The surface this nanobody covered on phosphatidylethanolamine-binding protein was made mostly of loops. One carried a methionine beside an aspartate, another held a phenylalanine among acidic residues, and a strand supplied a second phenylalanine.

Here is the target: MRKSLMALSLLALSIGSAAAADFSLSIPGLKDGGTAPETMVLNGMDCKGGNISPELAWKGAPAGTKSFALTFYDPDAPTGSGFWHWAVLDIPATATGLPAGAGEPSKGQLPKGARIGNSDFGDPSYAGPCPPVGSGAHRLQFVLHALKTEKLPDLAGKTGALTGFLVNANEIARASFTLKLAR

And the starting binder: DVQLVESGGGLVQPGGSLRLSCAASGFISRLKWMGWFRQAPGKEREFIGAILIKTGITWYAYSEKGRFTISRDNSKNTLYLQMNSLRPEDTAVYYCAASEKFYPDKEDFVYWGQGTLVTVSS

Computed backbone of the complex, before any changes:
């Protein structure tokens, strides 16, 4: 007898645990899917923006969250691996946001214990988007990662790819907010 | 002190290719970007593009139509400009330049080579 009919989808009972309702990330004054304001845009390389990281706010982190990582990533950058604009690591689980300008290390505006990883420019700061003229609209993705560990190893933050790997290996949930920019 | 020395210029026929080199020496640890400019007879010097030394990210002038490729050999501190499908209007003196700024505008390129002449003519 051949049992070739195990098409019983085990409905994984996602009993939606009444998990912390919607883990969400917002940028006050902006809409998810909206246009990135000039304040966020790079100042240099033919861009004339403010190079100021936006205010971020979040809520609804799941139980078991030990820290957060925030990533700002452009998958549409013509690099073969996107472009990592900003990474904030080891954000304490008690944090509910970052102030505008937190991406400037000299301002000292990060929560205690948090650190800034390198952007793909190789600098541990926020690097505003500056998509090449005529390259179409770029998706600029803020992702807040709720992590099961308090700290990531020092290799997190050395490059965007290493950061992404280590963040994803420790992630228990994520919330995203996407902006768009064309030039 | 930073020294930039271009080489590889010369006469080439329309449709041809040429590869320029720029050797960097001296106190180069403070440089962030190396790039290429050109100045055609009677015209203003124009930006072609640049490469970020630390990561290899390239920045090209929008007017660049994909015929030119910038690359760098880190082991030799040498910048390259590969020029393909050359046209008579590409005739110019080509300059290597460098900047210490991480997010430069064109005016932030303050170290310059002496230039190498490229002539595109039948």
């Amino acid at each position: 007898m051949r049992k070739s009919l195990m098409a019983l989808s085990l409905l994984a009972l996602s009993i939606g645990s009444a998990a912390a309702a919607d883990f969400s990330l917002s940028i006050p004054g902006l809409k998810d899917g909206g246009t990135a304001p000039e304040t966020m845009v790079l100042n240099g390389m033919d861009c004339k923006g403010g190079n100021i990281s936006p205010e971020l706010a979040w809520k609804g982190a799941p139980a078991g969250t030990k820290s957060f990582a925030l990533t700002f990533y452009d998958p549409d950058a013509p690099t073969g691996s996107g472009f990592w604009h900003w990474a904030v690591l080891d954000i304490p689980a008690t944090a509910t946001g970052l102030p505008a300008g937190a991406g400037e290390p000299s301002k000292g505006q990060l929560p205690k214990g948090a650190r800034i990883g390198n952007s793909d420019f190789g600098d541990p700061s926020y690097a505003g988007p500056c998509p090449p003229v005529g390259s179409g609209a770029h998706r600029l993705q803020f992702v807040l990662h709720a992590l099961k560990t308090e700290k990531l190893p020092d290799l997190a933050g050395k490059t965007g790819a290493l950061t992404g790997f280590l963040v994803n290996a420790n992630e228990i949930a994520r919330a995203s907010f996407t902006l768009k920019l064309a030039r | 002190d930073v020294q930039l020395v271009e080489s590889g210029g010369g006469l080439v026929q329309p449709g041809g290719s040429l590869r320029l080199s720029c050797a960097a020496s001296g106190f180069i640890s403070r440089l962030k970007w190396m790039g290429w400019f050109r100045q055609a007879p009677g015209k203003e010097r124009e930006f072609i593009g640049a490469i970020l030394i630390k990561t290899g990210i390239t920045w090209y002038a929008y007017s660049e139509k994909g015929r030119f490729t910038i690359s760098r050999d880190n082991s030799k501190n040498t910048l390259y400009l590969q020029m393909n499908s050359l046209r008579p209007e590409d005739t110019a003196v080509y300059y290597c330049a460098a900047s210490e700024k991480f997010y430069p505008d064109k005016e932030d390129f303050v170290y310059w080579g002496q230039g190498t002449l490229v002539t595109v003519s039948s």

All structures and binding outcomes here were computed, not measured. Numbering runs sequentially along each chain, without an antibody scheme. Every mutation was made in the binder, on the best design so far, which I'll call the baseline.

## Variant 1

We begin with glutamine in place of Trp33 in CDR1 and leucine in place of Trp59 in CDR2. Both tryptophans rested against target Met45. Incorporating the pair was predicted to reduce affinity sharply, so the starting design stayed. No reliable pose emerged; perhaps the methionine needed broad rings around it.

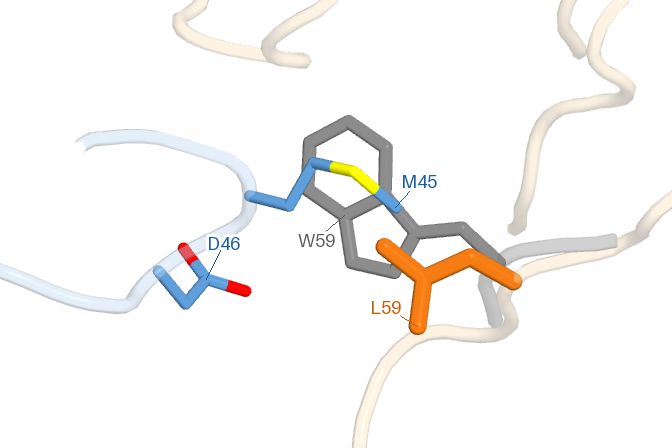
Leucine (orange) in place of Trp59 (gray), overlaid on the earlier pose, with target Met45 and Asp46 (blue). The close-ups each come from a single predicted structure, whose polar contacts are dashed; a bond that most other predictions lack is treated as absent in the text.

## Variant 2

Thr55 in CDR2 only grazed target Asp120, Phe121 and Gly122. With leucine in its place, the binder was expected to bind far less avidly, and the baseline held. Its placement was uncertain, possibly because leucine crowded that loop.

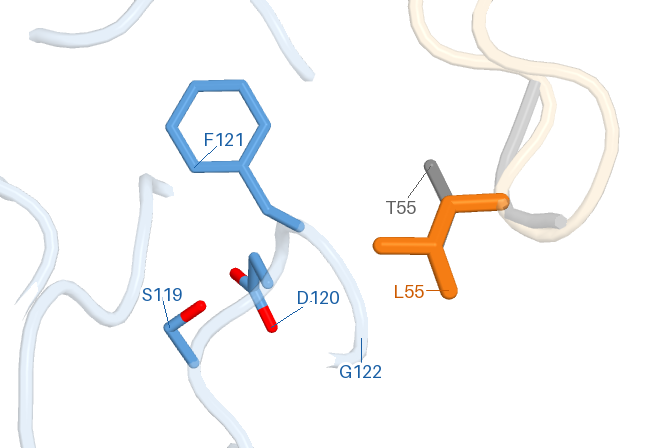
Leucine in place of Thr55, overlaid on the earlier pose, beside target Ser119 through Gly122.

## Variant 3

Next came arginine in place of Lys106, a CDR3 residue salt-bridged to target Asp46. The modeled complex suggested tighter binding, and this became the baseline. The bridge remained, and arginine's broad guanidinium group may have met the carboxylate more favorably.

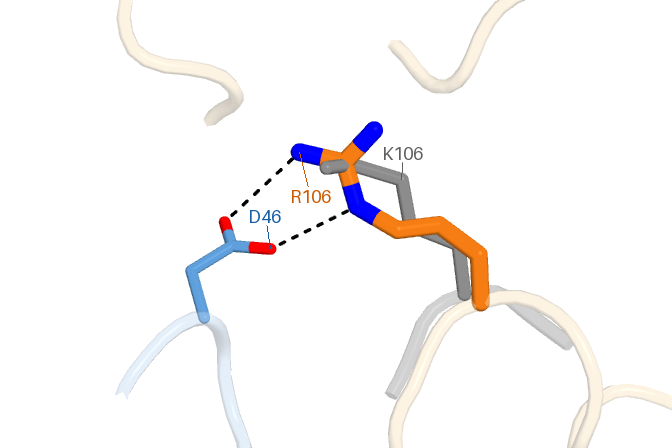
Arginine in place of Lys106, with target Asp46.

## Variant 4

CDR2 received asparagine in place of Thr55, which brushed target Asp120 and Phe121, and arginine in place of Ile57, which lay against target Phe83. Severe impairment of predicted binding followed, and both were dropped. There was no dependable pose. Charge beside a hydrophobic ring may have hurt, but so might the asparagine.

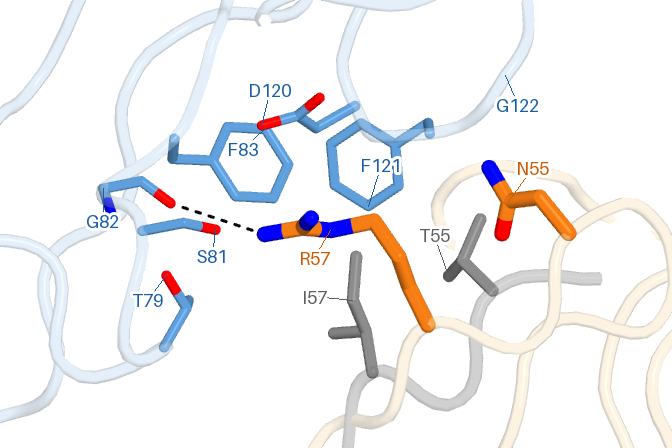
Asparagine in place of Thr55 and arginine in place of Ile57, near target Phe83, Asp120 and Phe121.

## Variant 5

Leu52 in CDR2 leaned on target Phe121. For the variant with phenylalanine in its place, predicted binding deteriorated greatly, so leucine stayed. The new ring still met Phe121, but binder Lys54 lost its packing against target Gly122, hinting that the bulk disturbed its neighbors.

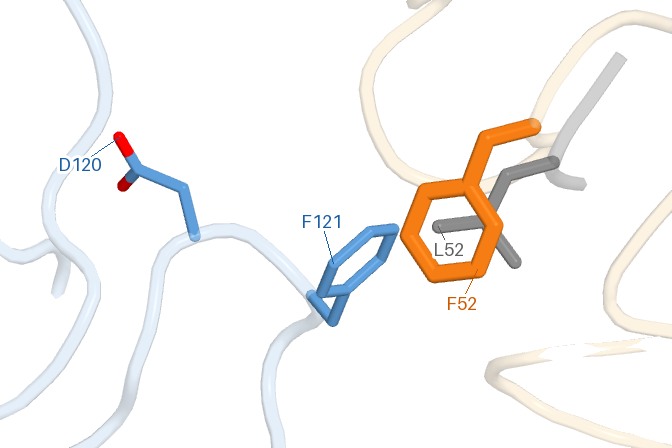
Phenylalanine in place of Leu52, with target Asp120 and Phe121.

## Variant 6

In this baseline, Trp59 contacted target Met45 and Asp46, hydrogen-bonding to the latter. The binder with methionine in place of Trp59 was a much weaker predicted hit and was set aside. It found no convincing pose, plausibly because methionine offers neither a flat ring nor a side-chain hydrogen-bond donor.

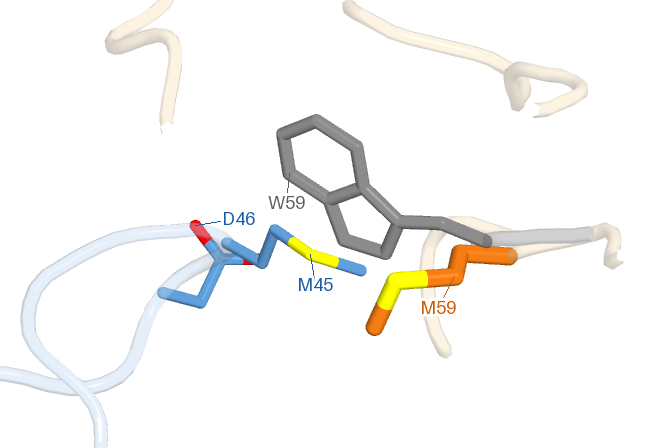
Methionine in place of Trp59, overlaid on the earlier pose, with target Met45 and Asp46.

## Variant 7

Tyr103 in CDR3 touched target Leu42, Phe121 and Ala127. Incorporating threonine in its place left predicted affinity about the same, and the baseline stood. Threonine kept the first two contacts while binder Trp33 gained one with target Phe121, perhaps compensating for the missing ring.

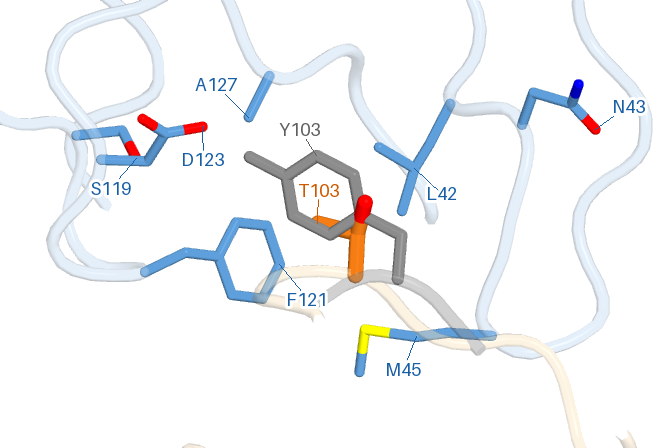
Threonine in place of Tyr103, near target Leu42, Phe121 and Ala127.

## Variant 8

Now take methionine in place of Thr55, at the fringe of target Asp120 and Phe121, and lysine in place of Arg106, the partner of target Asp46. With these, the binder was expected to bind much less avidly, and neither was kept. No trustworthy pose appeared. Since the starting design had accommodated that lysine, the long methionine was the likely cause.

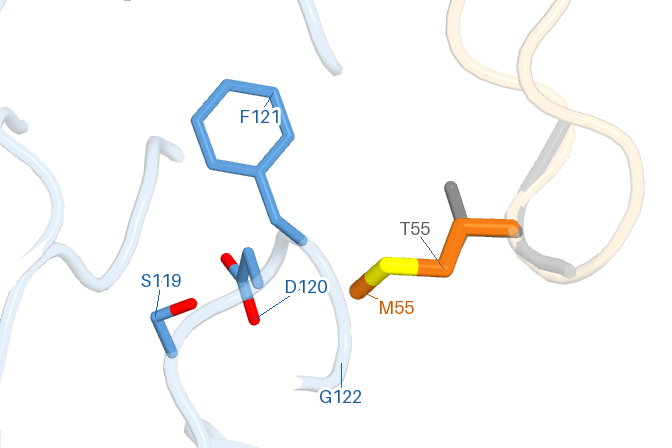
Methionine in place of Thr55, overlaid on the earlier pose, beside target Ser119 through Gly122.

## Variant 9

This variant had serine in place of Thr55, which skimmed the same loop, and phenylalanine in place of Tyr103, which met target Leu42, Phe121 and Ala127. Modeling suggested far looser binding, leaving the baseline unchanged. With the pose uncertain, contacts could not explain why two conservative mutations cost so much.

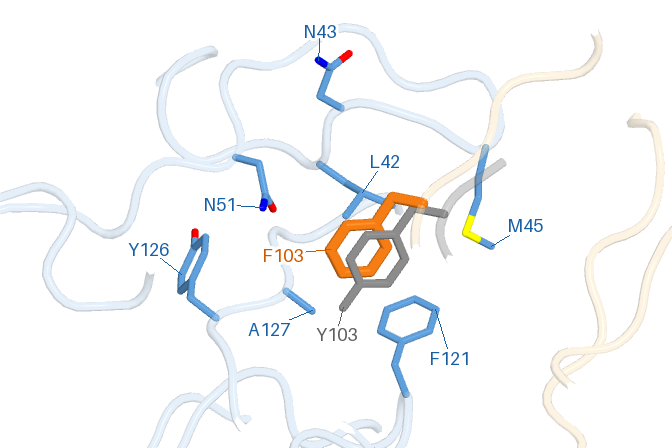
Phenylalanine in place of Tyr103, near target Leu42, Phe121 and Ala127.

## Variant 10

CDR3 received alanine in place of Phe102, which covered target Phe121 through Asp123, and leucine in place of Asp105, which formed a salt bridge with target Lys48. What followed for predicted binding was heavy impairment, and neither mutation stayed. The pose was unresolved; losing the ring, the bridge or both could have been responsible.

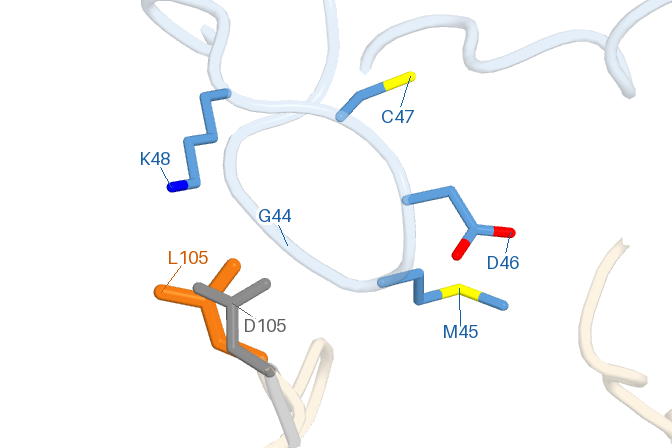
Leucine in place of Asp105, beside target Gly44 through Lys48.

## Variant 11

Here serine in place of Thr55, which lightly touched target Asp120 and Phe121, accompanied arginine in place of Phe102, which lay along target Phe121 through Asp123. Predicted binding improved, and both entered the baseline.

Ser55 just grazed target Asp120, and binder Lys54 lost its packing on target Gly122. Arg102 rested against target Asp123 and hydrogen-bonded to target Ser125. A positive hydrogen-bond donor plausibly suited that acidic, polar edge, though neither mutation was tested alone.

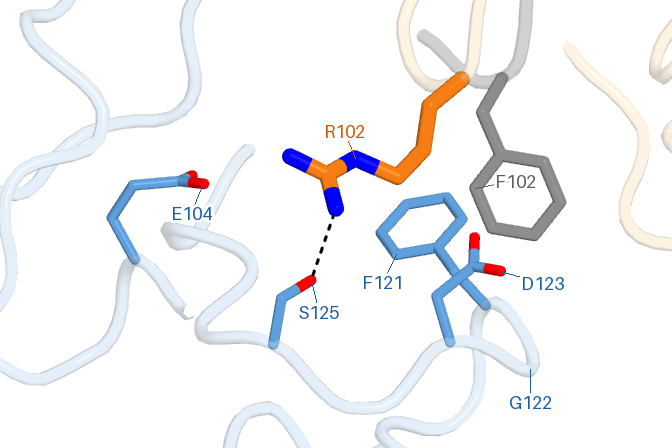
Arginine in place of Phe102, near target Phe121, Asp123 and Ser125.

## Variant 12

Consider alanine in place of Leu52, which touched target Phe121, with valine in place of Ser99, a CDR3 residue lacking consistent target contact. This binder was a comparable predicted hit and did not displace the baseline. Neither new residue engaged the target steadily. Gains elsewhere may have compensated: binder Lys32 formed a salt bridge with target Asp123, binder Ser55 met target Phe121, and binder Tyr103 hydrogen-bonded to target Ser125.

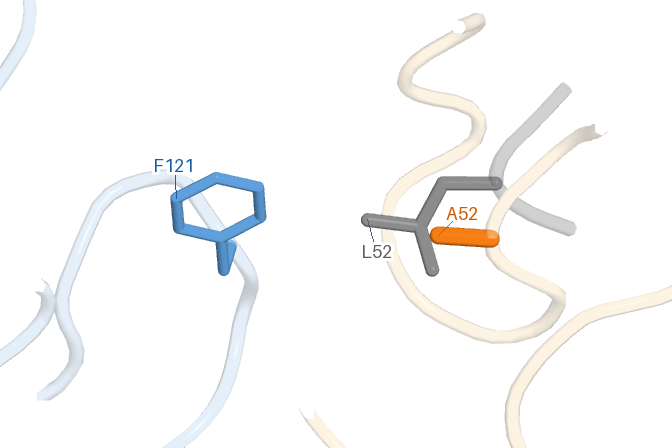
Alanine in place of Leu52, with target Phe121.

## Variant 13

Then came valine in place of Leu52 and arginine in place of Tyr103, replacing two neighbors of target Phe121. Incorporating them was predicted to cut affinity steeply, and both were discarded.

Val52 scarcely reached the target. Arg103 touched target Phe121 and Ala127, bridged to Asp123, and hydrogen-bonded to Ser125 and the Tyr126 backbone, but lost Leu42. Binder Trp59 gained contacts, while binder Ile57 lost target Phe121 and binder Arg102 lost its bond to target Ser125. The adjacent arginines may have competed.

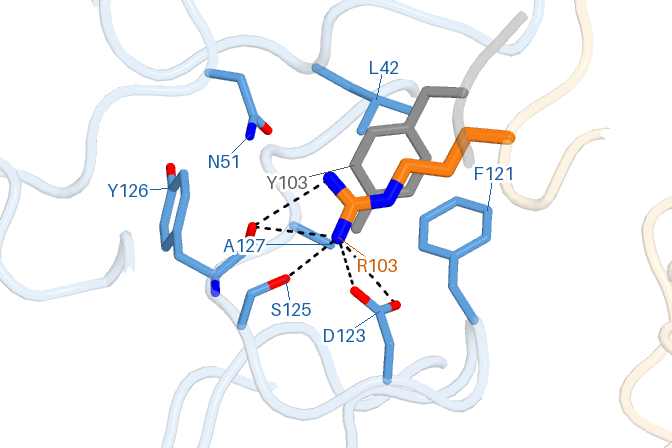
Arginine in place of Tyr103, near target Asp123, Ser125 and Tyr126.

## Variant 14

Tyr103 lay against target Leu42, Phe121 and Ala127. Binder Asp105 bonded to the target's Met45 backbone and Lys48, but sat near its negative Asp46. With tryptophan in place of Tyr103 and tyrosine in place of Asp105, the binder was expected to bind more avidly, and it became the baseline.

Trp103 kept the old contacts, reached target Met45 and hydrogen-bonded to target Asn43. Tyr105 lay on target Asn43 and Gly44, bonding to the Asn43 backbone. Together, broader packing and less repulsion may have outweighed the loss of the salt bridge and of binder Ile57's contact with target Phe121.

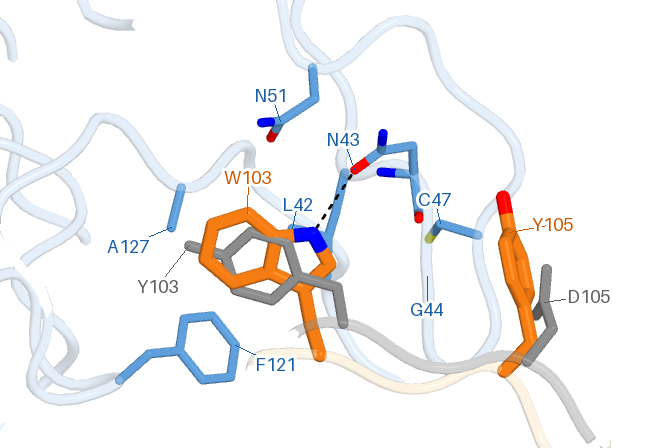
Tryptophan in place of Tyr103 and tyrosine in place of Asp105, near target Leu42, Asn43, Gly44 and Phe121.

## Variant 15

This variant put asparagine in place of Leu52, beside target Phe121, and leucine in place of Trp103, which spanned target Met45 and Phe121. Modeling suggested much looser binding, so the baseline remained. No clear pose formed, perhaps because hydrophobic cover around Phe121 had thinned.

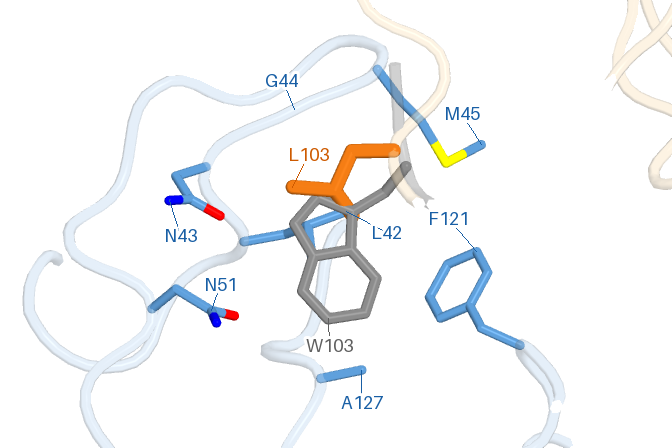
Leucine in place of Trp103, overlaid on the earlier pose, near target Leu42, Met45 and Phe121.

## Variant 16

The binder received phenylalanine in place of Trp59, which contacted target Met45 and Asp46, and tyrosine in place of Arg102, which contacted target Asp123 and Ser125. Predicted binding was badly impaired, and neither was retained. The pose was unreliable; both original side chains had made hydrogen bonds, and either might have mattered.

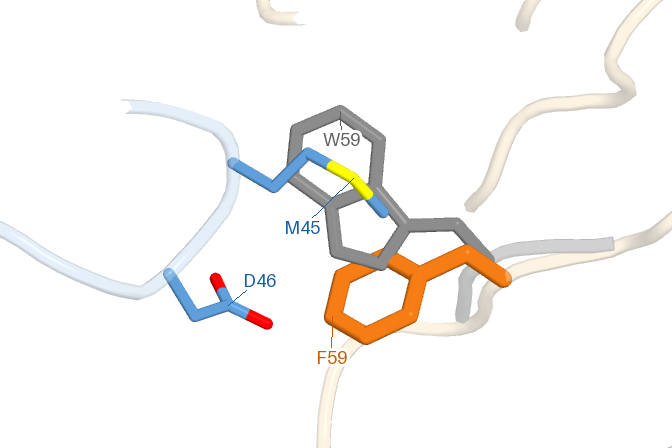
Phenylalanine in place of Trp59, overlaid on the earlier pose, with target Met45 and Asp46.

## Variant 17

Pro104 in CDR3 shared a backbone-to-backbone hydrogen bond with target Met45. For the variant with arginine in its place, computed binding deteriorated drastically, so proline stayed. The binder could not be placed confidently. Proline's rigidity may have held the loop in shape for that bond.

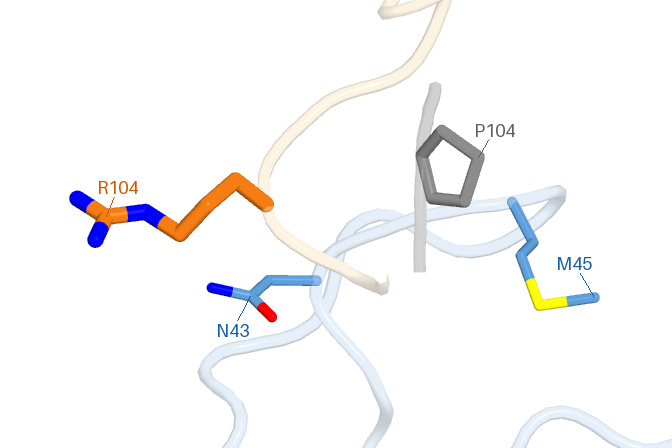
Arginine in place of Pro104, overlaid on the earlier pose, with target Asn43 and Met45.

## Variant 18

Lys54 in CDR2 hydrogen-bonded to the target's Gly122 backbone, and binder Arg106 paired with target Asp46. The binder with glutamate in place of Lys54 and serine in place of Arg106 was a far weaker predicted hit, and the baseline held. No credible pose remained, plausibly because the binder had become more negative opposite acidic loops.

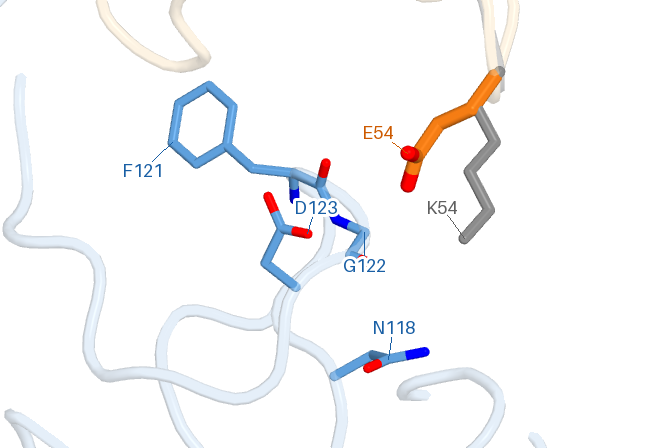
Glutamate in place of Lys54, overlaid on the earlier pose, near target Gly122 and Asp123.

## What the predictions favor

The best design was variant 14, carrying Ser55, Arg102, Trp103, Tyr105 and Arg106. Its predicted binding was far better than the starting binder's, with moderate confidence in the interface.

Here is its sequence: DVQLVESGGGLVQPGGSLRLSCAASGFISRLKWMGWFRQAPGKEREFIGAILIKSGITWYAYSEKGRFTISRDNSKNTLYLQMNSLRPEDTAVYYCAASEKRWPYREDFVYWGQGTLVTVSS

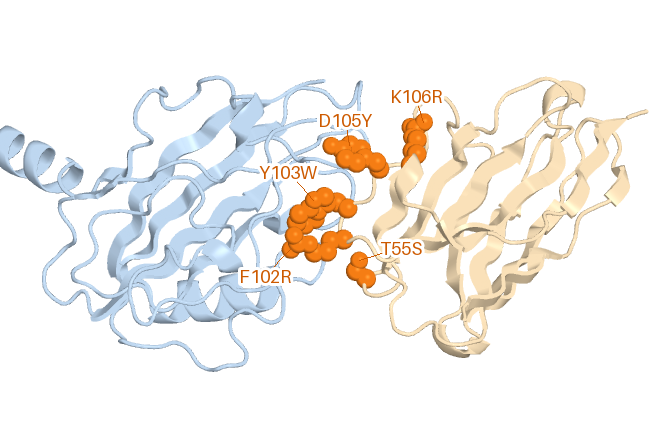
The final complex, with the target pale blue, the binder pale orange and side chains that differ from the start as orange spheres.

So what does this target want? The predictions favor hydrophobic cover over its Met45, Phe121 and Phe83, supplied by binder Trp33, Leu52, Ile57, Trp59 and Trp103. Binder Pro104 and Tyr105 add bonds to the target's backbone. Around the acidic loops, they favor positive binder side chains: Lys32 and Arg102 at target Asp123, Lys54 at target Gly122, and Arg106 at target Asp46.

They allow smaller residues at binder positions 52 and 103 in some combinations only. They argue against phenylalanine at 52, anything larger than threonine at 55, and replacing Trp59 or Pro104. More tentatively, since these mutations came in pairs, they disfavor arginine at 57 or 103 and the loss of positive charge at 54 and 106.